# Designing a minibinder for proteasome assembly chaperone 4

The surface this binder covers is made of β-strands and neighboring loops on proteasome assembly chaperone 4 from Eurotiales. It mixes hydrophobic and aromatic side chains with polar groups and exposed backbone. The 94-residue minibinder meets it with helix 1, strand 3 and helix 2.

Target sequence: MASPAIATAPSTASPTPQEISFPLPQALHTTAHIHLTRLATCATVFLASSSTPGDAAGSGSGSLKPMGSLVYAMPDLKNPSQPLSTILYSAPSSVEYTTRVAKILARRMRVPVYVGCSIDPVALGLMVEEEMEGVRRVVEVVMERWEKY

Starting binder: MRRRVTVKLYVPEGGEYLDPEELFEIFMEGAEEIVKELIENGLDEDDIITLELYMRDEDSDEETLVFRATKNPREWEKLLDNFKEWKELEKRRR

Structure prediction before any mutation:
Amino acid sequence: MASPAIATAPSTASPTPQEISFPLPQALHTTAHIHLTRLATCATVFLASSSTPGDAAGSGSGSLKPMGSLVYAMPDLKNPSQPLSTILYSAPSSVEYTTRVAKILARRMRVPVYVGCSIDPVALGLMVEEEMEGVRRVVEVVMERWEKY
Amino acid sequence: MRRRVTVKLYVPEGGEYLDPEELFEIFMEGAEEIVKELIENGLDEDDIITLELYMRDEDSDEETLVFRATKNPREWEKLLDNFKEWKELEKRRR
């Protein structure tokens, strides 16, 4: 039976969350998990890592992991080359990583962004350059999905 | 002399179901009022203002920190001004 061919009206922007997983560069057996939501004039991005391929699926259950850092960043409308940020919740192990991701995303997305992140590069054994490779990959993955909205 | 001022705000009951954007709006509304009052009462650019947003557990006496931001008065004003401009842009896109 053929489906009705009635075109639905174009929906207004829906805040449909997207979930993305990918191997974190240079971090053995580590998967990065991203939860991206586009809102009317801002975005939310939550980042976490897991150390076994199966852990993200069930072990230790989801959102009970230690709270990471939360940073709000936005383009400065009077000086757009320099995004503003503020730390809203600080975990020392992740706050610098979280702030860097947030400022880059605010500049690339050109809207305010909330970034929550529990990635601890020291605990993952990452050298500074390896950490930066991970940041670049996270931004790349987020922007790829952002541009498809 | 550099002063450090800390002010606590509380999420209304039922706030555990609010998303981070809604919680941040509550925080920034409180911040605007408090920062304006502190500056009018003579805080200068060397001072540090910390605002903390807490959530109380209805079943216990525990308080859980939701947001903490620490900035001097100029940084607070810049953040608040930009936030208000972004909210105005949101209205114009209706």
């Amino acid at each position: 039976m053929a489906s009705p061919a009635i075109a639905t009206a174009p929906s207004t922007a829906s805040p449909t969350p997207q979930e993305i997983s990918f191997p974190l560069p240079q971090a053995l057996h580590t998967t990065a998990h991203i939860h991206l939501t586009r809102l009317a004039t801002c975005a939310t991005v939550f980042l976490a890592s897991s150390s076994t391929p199966g852990d993200a699926a069930g072990s230790g259950s989801g959102s009970l992991k230690p709270m990471g850092s939360l940073v709000y960043a936005m383009p400065d409308l009077k000086n757009p080359s320099q995004p503003l940020s503020t730390i809203l919740y600080s975990a020392p192990s992740s706050v610098e990583y979280t702030t860097r991701v947030a400022k880059i995303l605010a500049r690339r997305m050109r809207v305010p962004v909330y970034v929550g992140c529990s990635i601890d590069p020291v605990a993952l054994g990452l050298m500074v350059e390896e950490e930066m490779e991970g940041v670049r990959r996270v931004v790349e993955v987020v922007m790829e999905r952002w541009e498809k909205y | 002399m550099r002063r450090r001022v800390t002010v606590k705000l509380y999420v209304p009951e039922g706030g555990e179901y609010l998303d981070p954007e809604e919680l941040f709006e509550i925080f920034m509304e409180g911040a605007e009022e408090i920062v304006k009052e502190l500056i009018e009462n003579g805080l200068d650019e060397d001072d540090i203002i910390t605002l903390e947003l807490y959530m109380r557990d209805e079943d216990s006496d525990e308080e859980t920190l939701v947001f903490r931001a620490t900035k001097n008065p100029r940084e607070w004003e810049k953040l608040l001004d930009n936030f208000k401009e972004w909210k105005e842009l949101e209205k114009r896109r209706r």

All structures and binding outcomes here are computed predictions, not measurements. Each variant makes one substitution in the best design so far and is compared with that design.

## Strand 3 and helix 2

What does F67T do in the binder's strand 3?

Result: The variant is expected to be a weaker binder than the starting design. F67 rests against target L70 and L88. Threonine keeps contact with L88 and adds a hydrogen bond to its backbone, but no longer reaches L70. Elsewhere, binder F83 meets target Y72, while binder K78 loses its salt bridge to target D76. The new hydrogen bond seems a poor trade for a ring that covers both leucines.

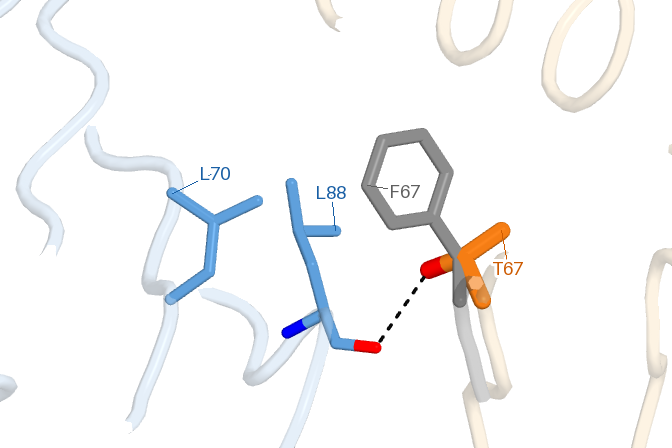
F67T beside target L70 and L88, with the old side chain in gray, the new one in orange and target residues in blue. The close-ups each come from a single predicted structure, whose polar contacts are dashed; the text counts only contacts that most of the models share.

How does N82F fare in helix 2?

Result: It underperforms in silico by a wide margin. N82 sits among target M74, D76 and L84, hydrogen bonding to D76 and the backbone of L77. With phenylalanine, the binder cannot be placed reliably, so its new contacts are unknown. A bulky ring with no polar groups plausibly suits this partly polar site badly.

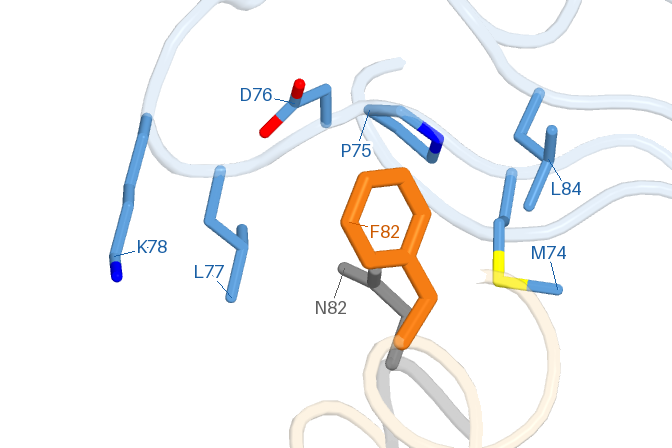
N82F with target M74, P75, D76, L77, K78 and L84.

What about K78F, one helical turn earlier?

Result: This substitution is predicted to be severely damaging. Binder K78 forms a salt bridge with target D76 and lies against L84, a pairing that suits lysine's charged tip and hydrocarbon stem. The variant yields no dependable model of the complex. Phenylalanine cannot pair with aspartate, which may be part of the cost.

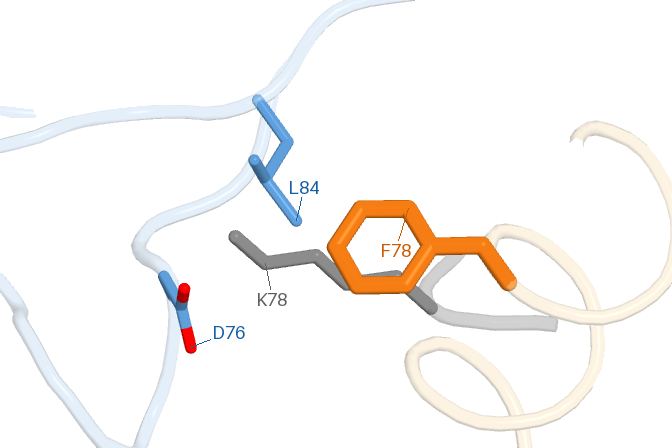
K78F with target D76 and L84.

And L79F, at the next position?

Result: The variant is expected to be a much stronger binder and becomes the best design so far. Leucine touches target M74 and T86, and phenylalanine keeps these while extending to Y72, L84 and S85. Binder F83 also settles against target Y72 and M74, and binder N82 exchanges its hydrogen bond to D76 for one to the backbone of P75. The ring appears to fill space that leucine leaves open, joining a hydrophobic cluster across the interface.

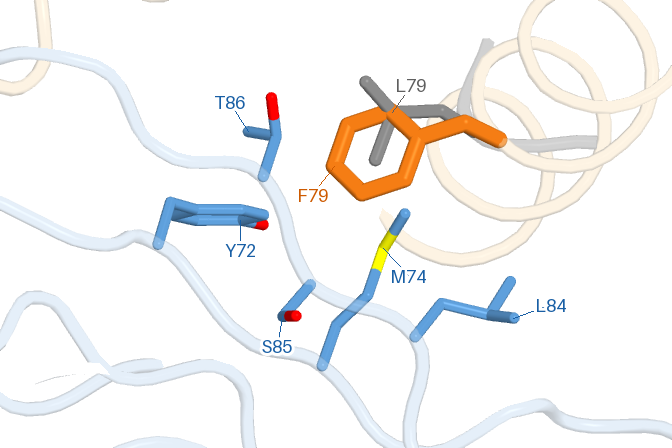
L79F with target Y72, M74, L84, S85 and T86.

With L79F carried forward, what does R93A do near the end of helix 2?

Result: The variant is inferior by the score. Arginine and alanine both only graze target T41. Farther away, binder N82 switches its hydrogen bond from the backbone of target P75 back to D76. The contacts at position 93 do not explain the decline.

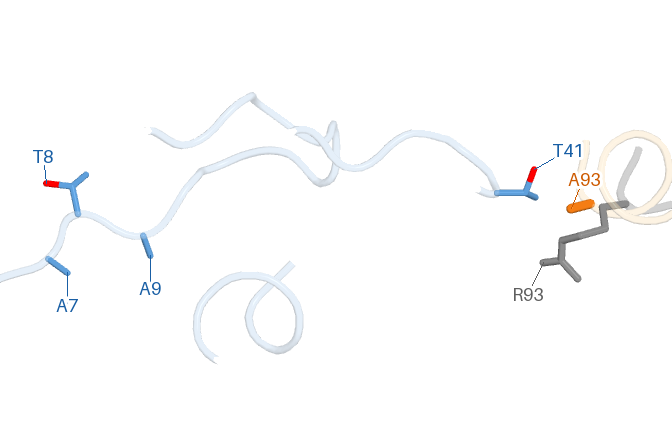
R93A with target A7, T8, A9 and T41.

## The surface around target L88 and M74

What happens with F67P in strand 3?

Result: It is computed to be highly unfavorable. Proline still touches target L88 but gives up L70, and neighboring binder R68 loses its backbone hydrogen bond with L88. A new contact between binder P20 and target L70 does not compensate. Proline probably distorts the strand, adding a backbone problem to the loss of the aromatic ring.

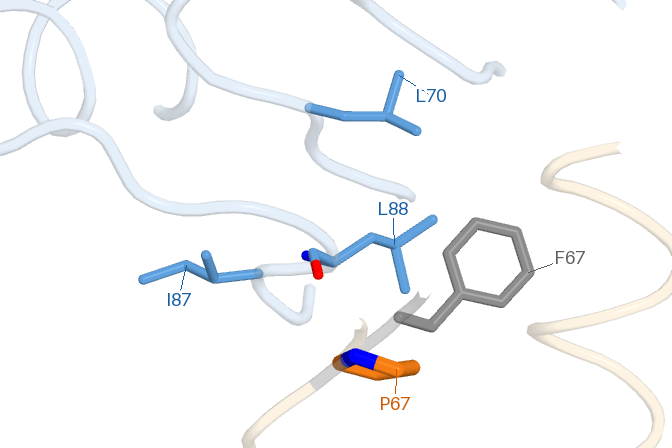
F67P with target L70, I87 and L88.

How does the design respond to W86D in helix 2?

Result: A far weaker binder is expected. W86 spreads across target M74, P75, L77, V111 and P112, and hydrogen bonds to the backbone of P75. Aspartate merely brushes L77 and P112. Contacts from binder E21 to target Y114 and from binder N82 to target D76 also disappear. Tryptophan offers a broad nonpolar face with a hydrogen bond donor, and a small acidic side chain supplies neither.

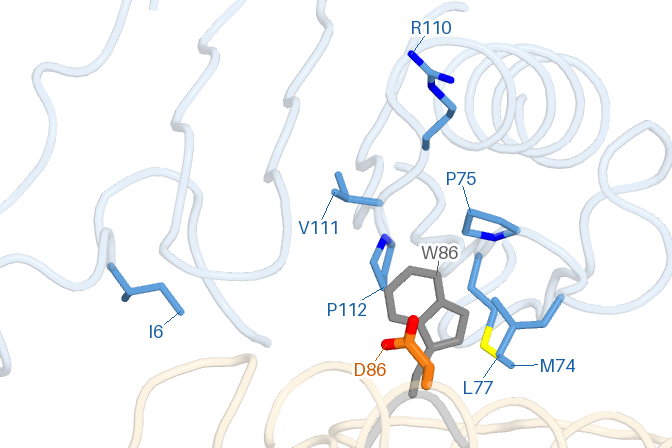
W86D with target M74, P75, L77, R110, V111 and P112.

What follows from F79Y, which adds a hydroxyl to the ring?

Result: The variant heavily underperforms in silico. Tyrosine touches the same target residues as phenylalanine, namely Y72, M74, L84, S85 and T86, so the contacts alone give no reason. The hydroxyl may crowd the site or become buried without a hydrogen bond partner.

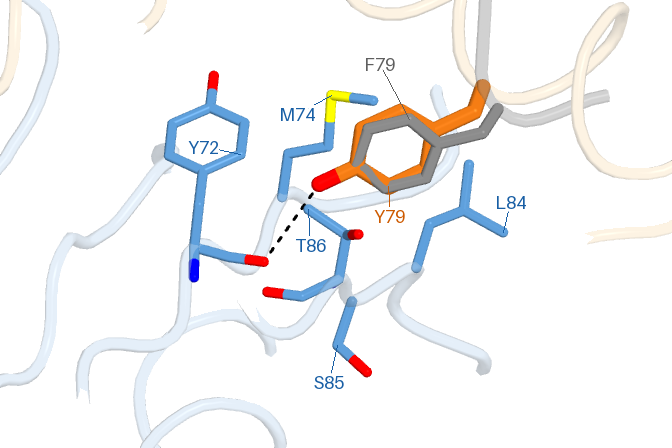
F79Y with target Y72, M74, L84, S85 and T86.

And F79W, with its double ring?

Result: This variant is also far inferior by the score, and F79 stays. Again the neighboring target residues are unchanged. Taken together, the variants at this position suggest a snug nonpolar site that leucine underfills, phenylalanine matches, and tyrosine and tryptophan fit poorly.

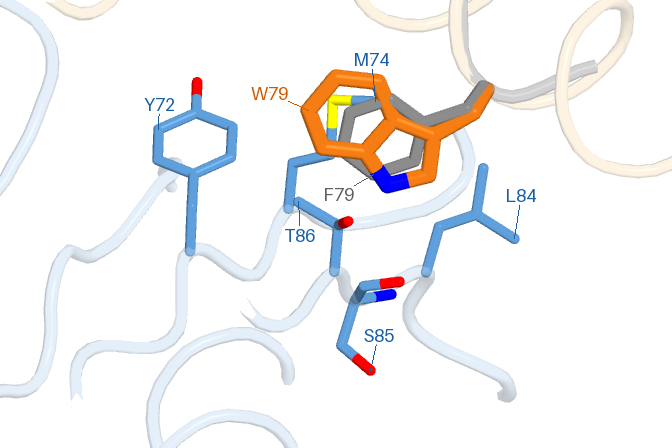
F79W with target Y72, M74, L84, S85 and T86.

What is the effect of K71A in strand 3?

Result: The substitution is computed to be unfavorable. Binder K71 hydrogen bonds to the backbone of target S85, whereas alanine makes no lasting contact with the target. Lysine's reach and terminal amino group likely provide a useful polar link to this strand.

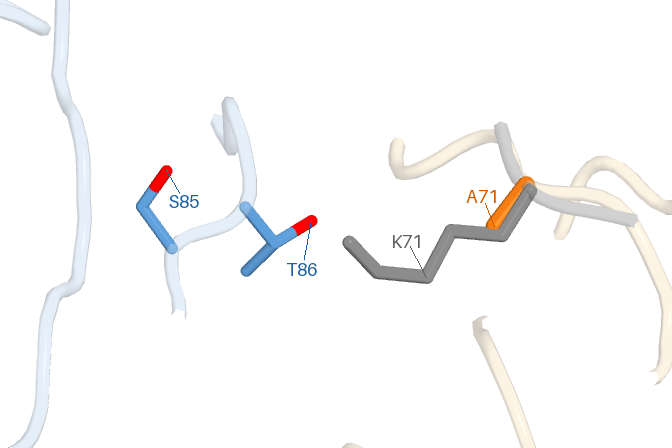
K71A with target S85 and T86.

## Helix 1, strand 3 and the ends of the chain

How does E21P fare in helix 1?

Result: It is predicted to be advantageous, making the L79F/E21P design the best so far. Glutamate and proline both lie against target Y114, so no new contact accounts for the gain. Proline's nonpolar ring may suit the tyrosine better, and its rigidity may steady this early part of the helix.

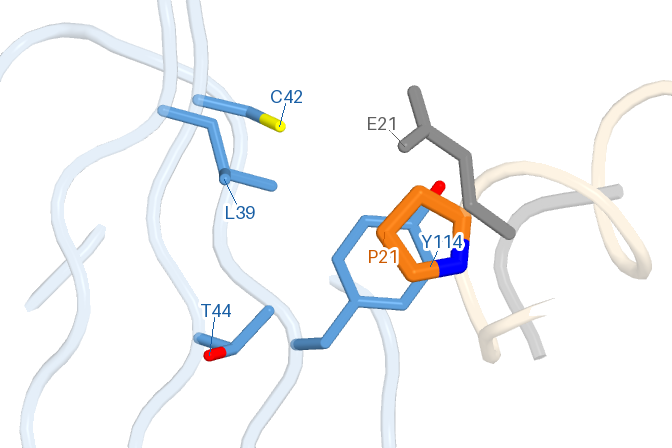
E21P with target L39, C42, T44 and Y114.

What does M1H do at the binder's N-terminus?

Result: The change is predicted to be tolerated, with about the same outcome, and is not kept. Neither methionine nor histidine holds a steady contact with the target, consistent with a loop position outside the interface. A hydrogen bond between binder E90 and target T41, present in the best design so far, drops out at no evident cost.

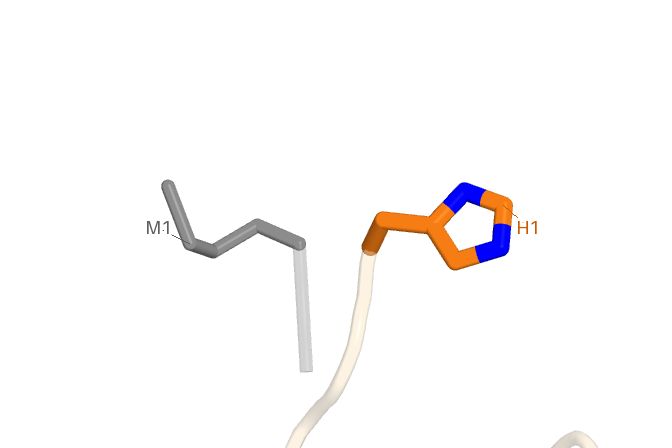
M1H, with no target residue near enough to be drawn.

What comes of R68P in strand 3?

Result: The variant is expected to be a much weaker binder. R68 forms a backbone-to-backbone hydrogen bond with target L88. Proline loses this bond and only skims I87 and L88, while binder F67 slips away from target L70. Lacking a backbone NH and bending the chain, proline probably disrupts the pairing between the strands. This points to the backbone and leaves open whether arginine itself is needed.

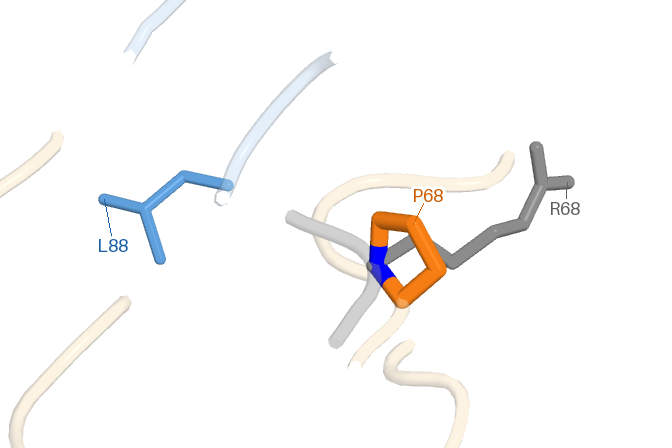
R68P with target L88.

Back in helix 1, what about P21S?

Result: It underperforms in silico, so proline remains. Serine still touches target Y114, and the contacts do not distinguish the designs. Both serine and glutamate are more polar and flexible than proline, which fits the idea that its nonpolar ring or constrained backbone helps here.

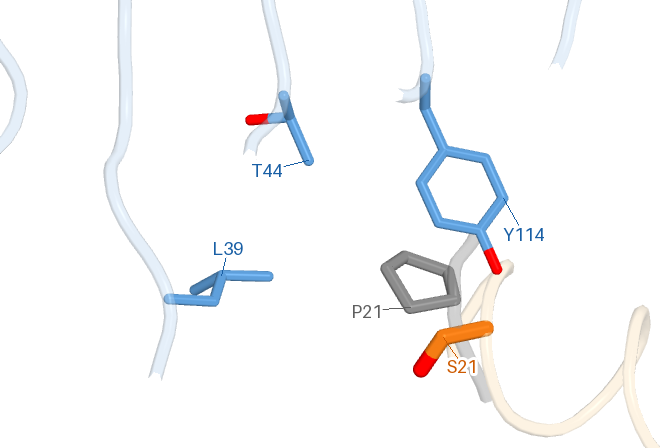
P21S with target L39, T44 and Y114.

How does F67D play out in strand 3?

Result: The prediction is that it is very damaging. Aspartate keeps contact with target L88, loses L70, and places a charge beside nonpolar side chains. Threonine, proline and aspartate all fail to reach L70 from this position, suggesting that it needs a large hydrophobic side chain.

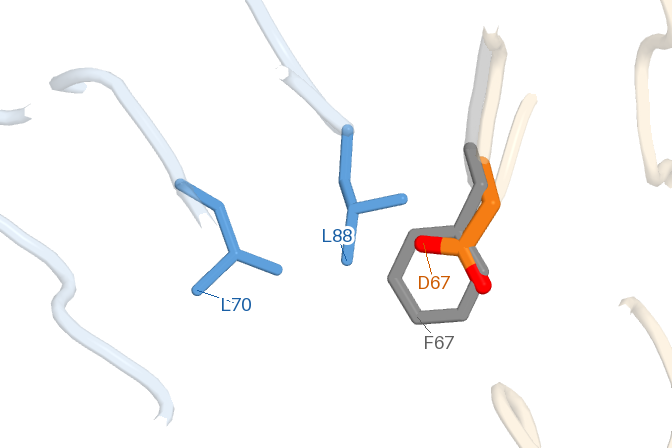
F67D with target L70 and L88.

What does E90N do late in helix 2?

Result: The variant is essentially level by the score and is not carried forward. Glutamate touches target T41 and hydrogen bonds to it, while asparagine keeps only the contact. Elsewhere, binder E85 gains a salt bridge with target K78. Either these changes offset each other or the bond to T41 matters little, as the M1H variant also suggests.

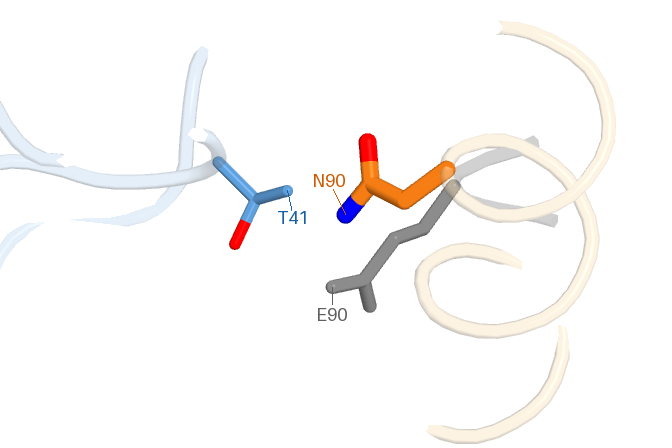
E90N with target T41.

## The whole interface

The best design overall carries E21P/L79F. It is expected to be a far stronger binder than the starting design, and its interface is predicted with confidence. L79F brings a large computed improvement, and E21P adds a more moderate one.

Final binder: MRRRVTVKLYVPEGGEYLDPPELFEIFMEGAEEIVKELIENGLDEDDIITLELYMRDEDSDEETLVFRATKNPREWEKFLDNFKEWKELEKRRR

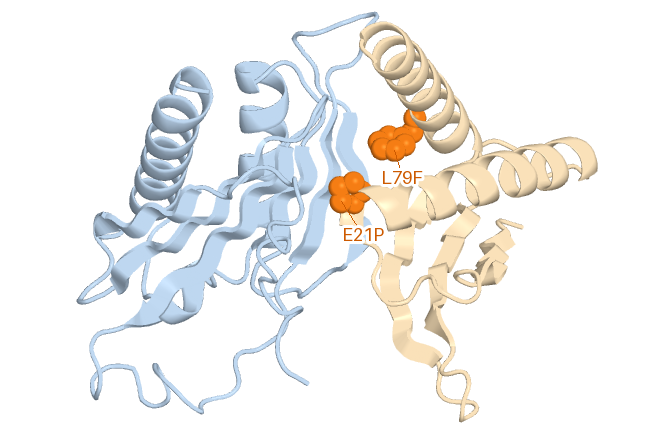
The final complex, with the target in pale blue, the binder in pale orange and the side chains changed by E21P/L79F as orange spheres.

So what does this target want from a binder? The predictions favor well-fitted aromatic side chains over its hydrophobic surface. Binder position 79 does best with phenylalanine against target Y72 and M74, position 67 with phenylalanine across L70 and L88, and position 86 with tryptophan along the P75 and P112 loops. Binder F24 and F83 also meet target Y72 in the model, though neither is varied here. Proline is the preferred residue among those tried at position 21, beside target Y114.

Around these, the predictions favor keeping the polar links: binder K78 to target D76, N82 to the backbone of P75 and L77, K71 to the backbone of S85, and the backbone of residue 68 to L88. They also favor retaining R93, for unclear reasons, while positions 1 and 90 accept the substitutions tried. They argue against proline at 67 or 68, small polar or acidic residues in place of F67, aspartate at 86, phenylalanine at 78 or 82, and any ring larger than phenylalanine's at 79.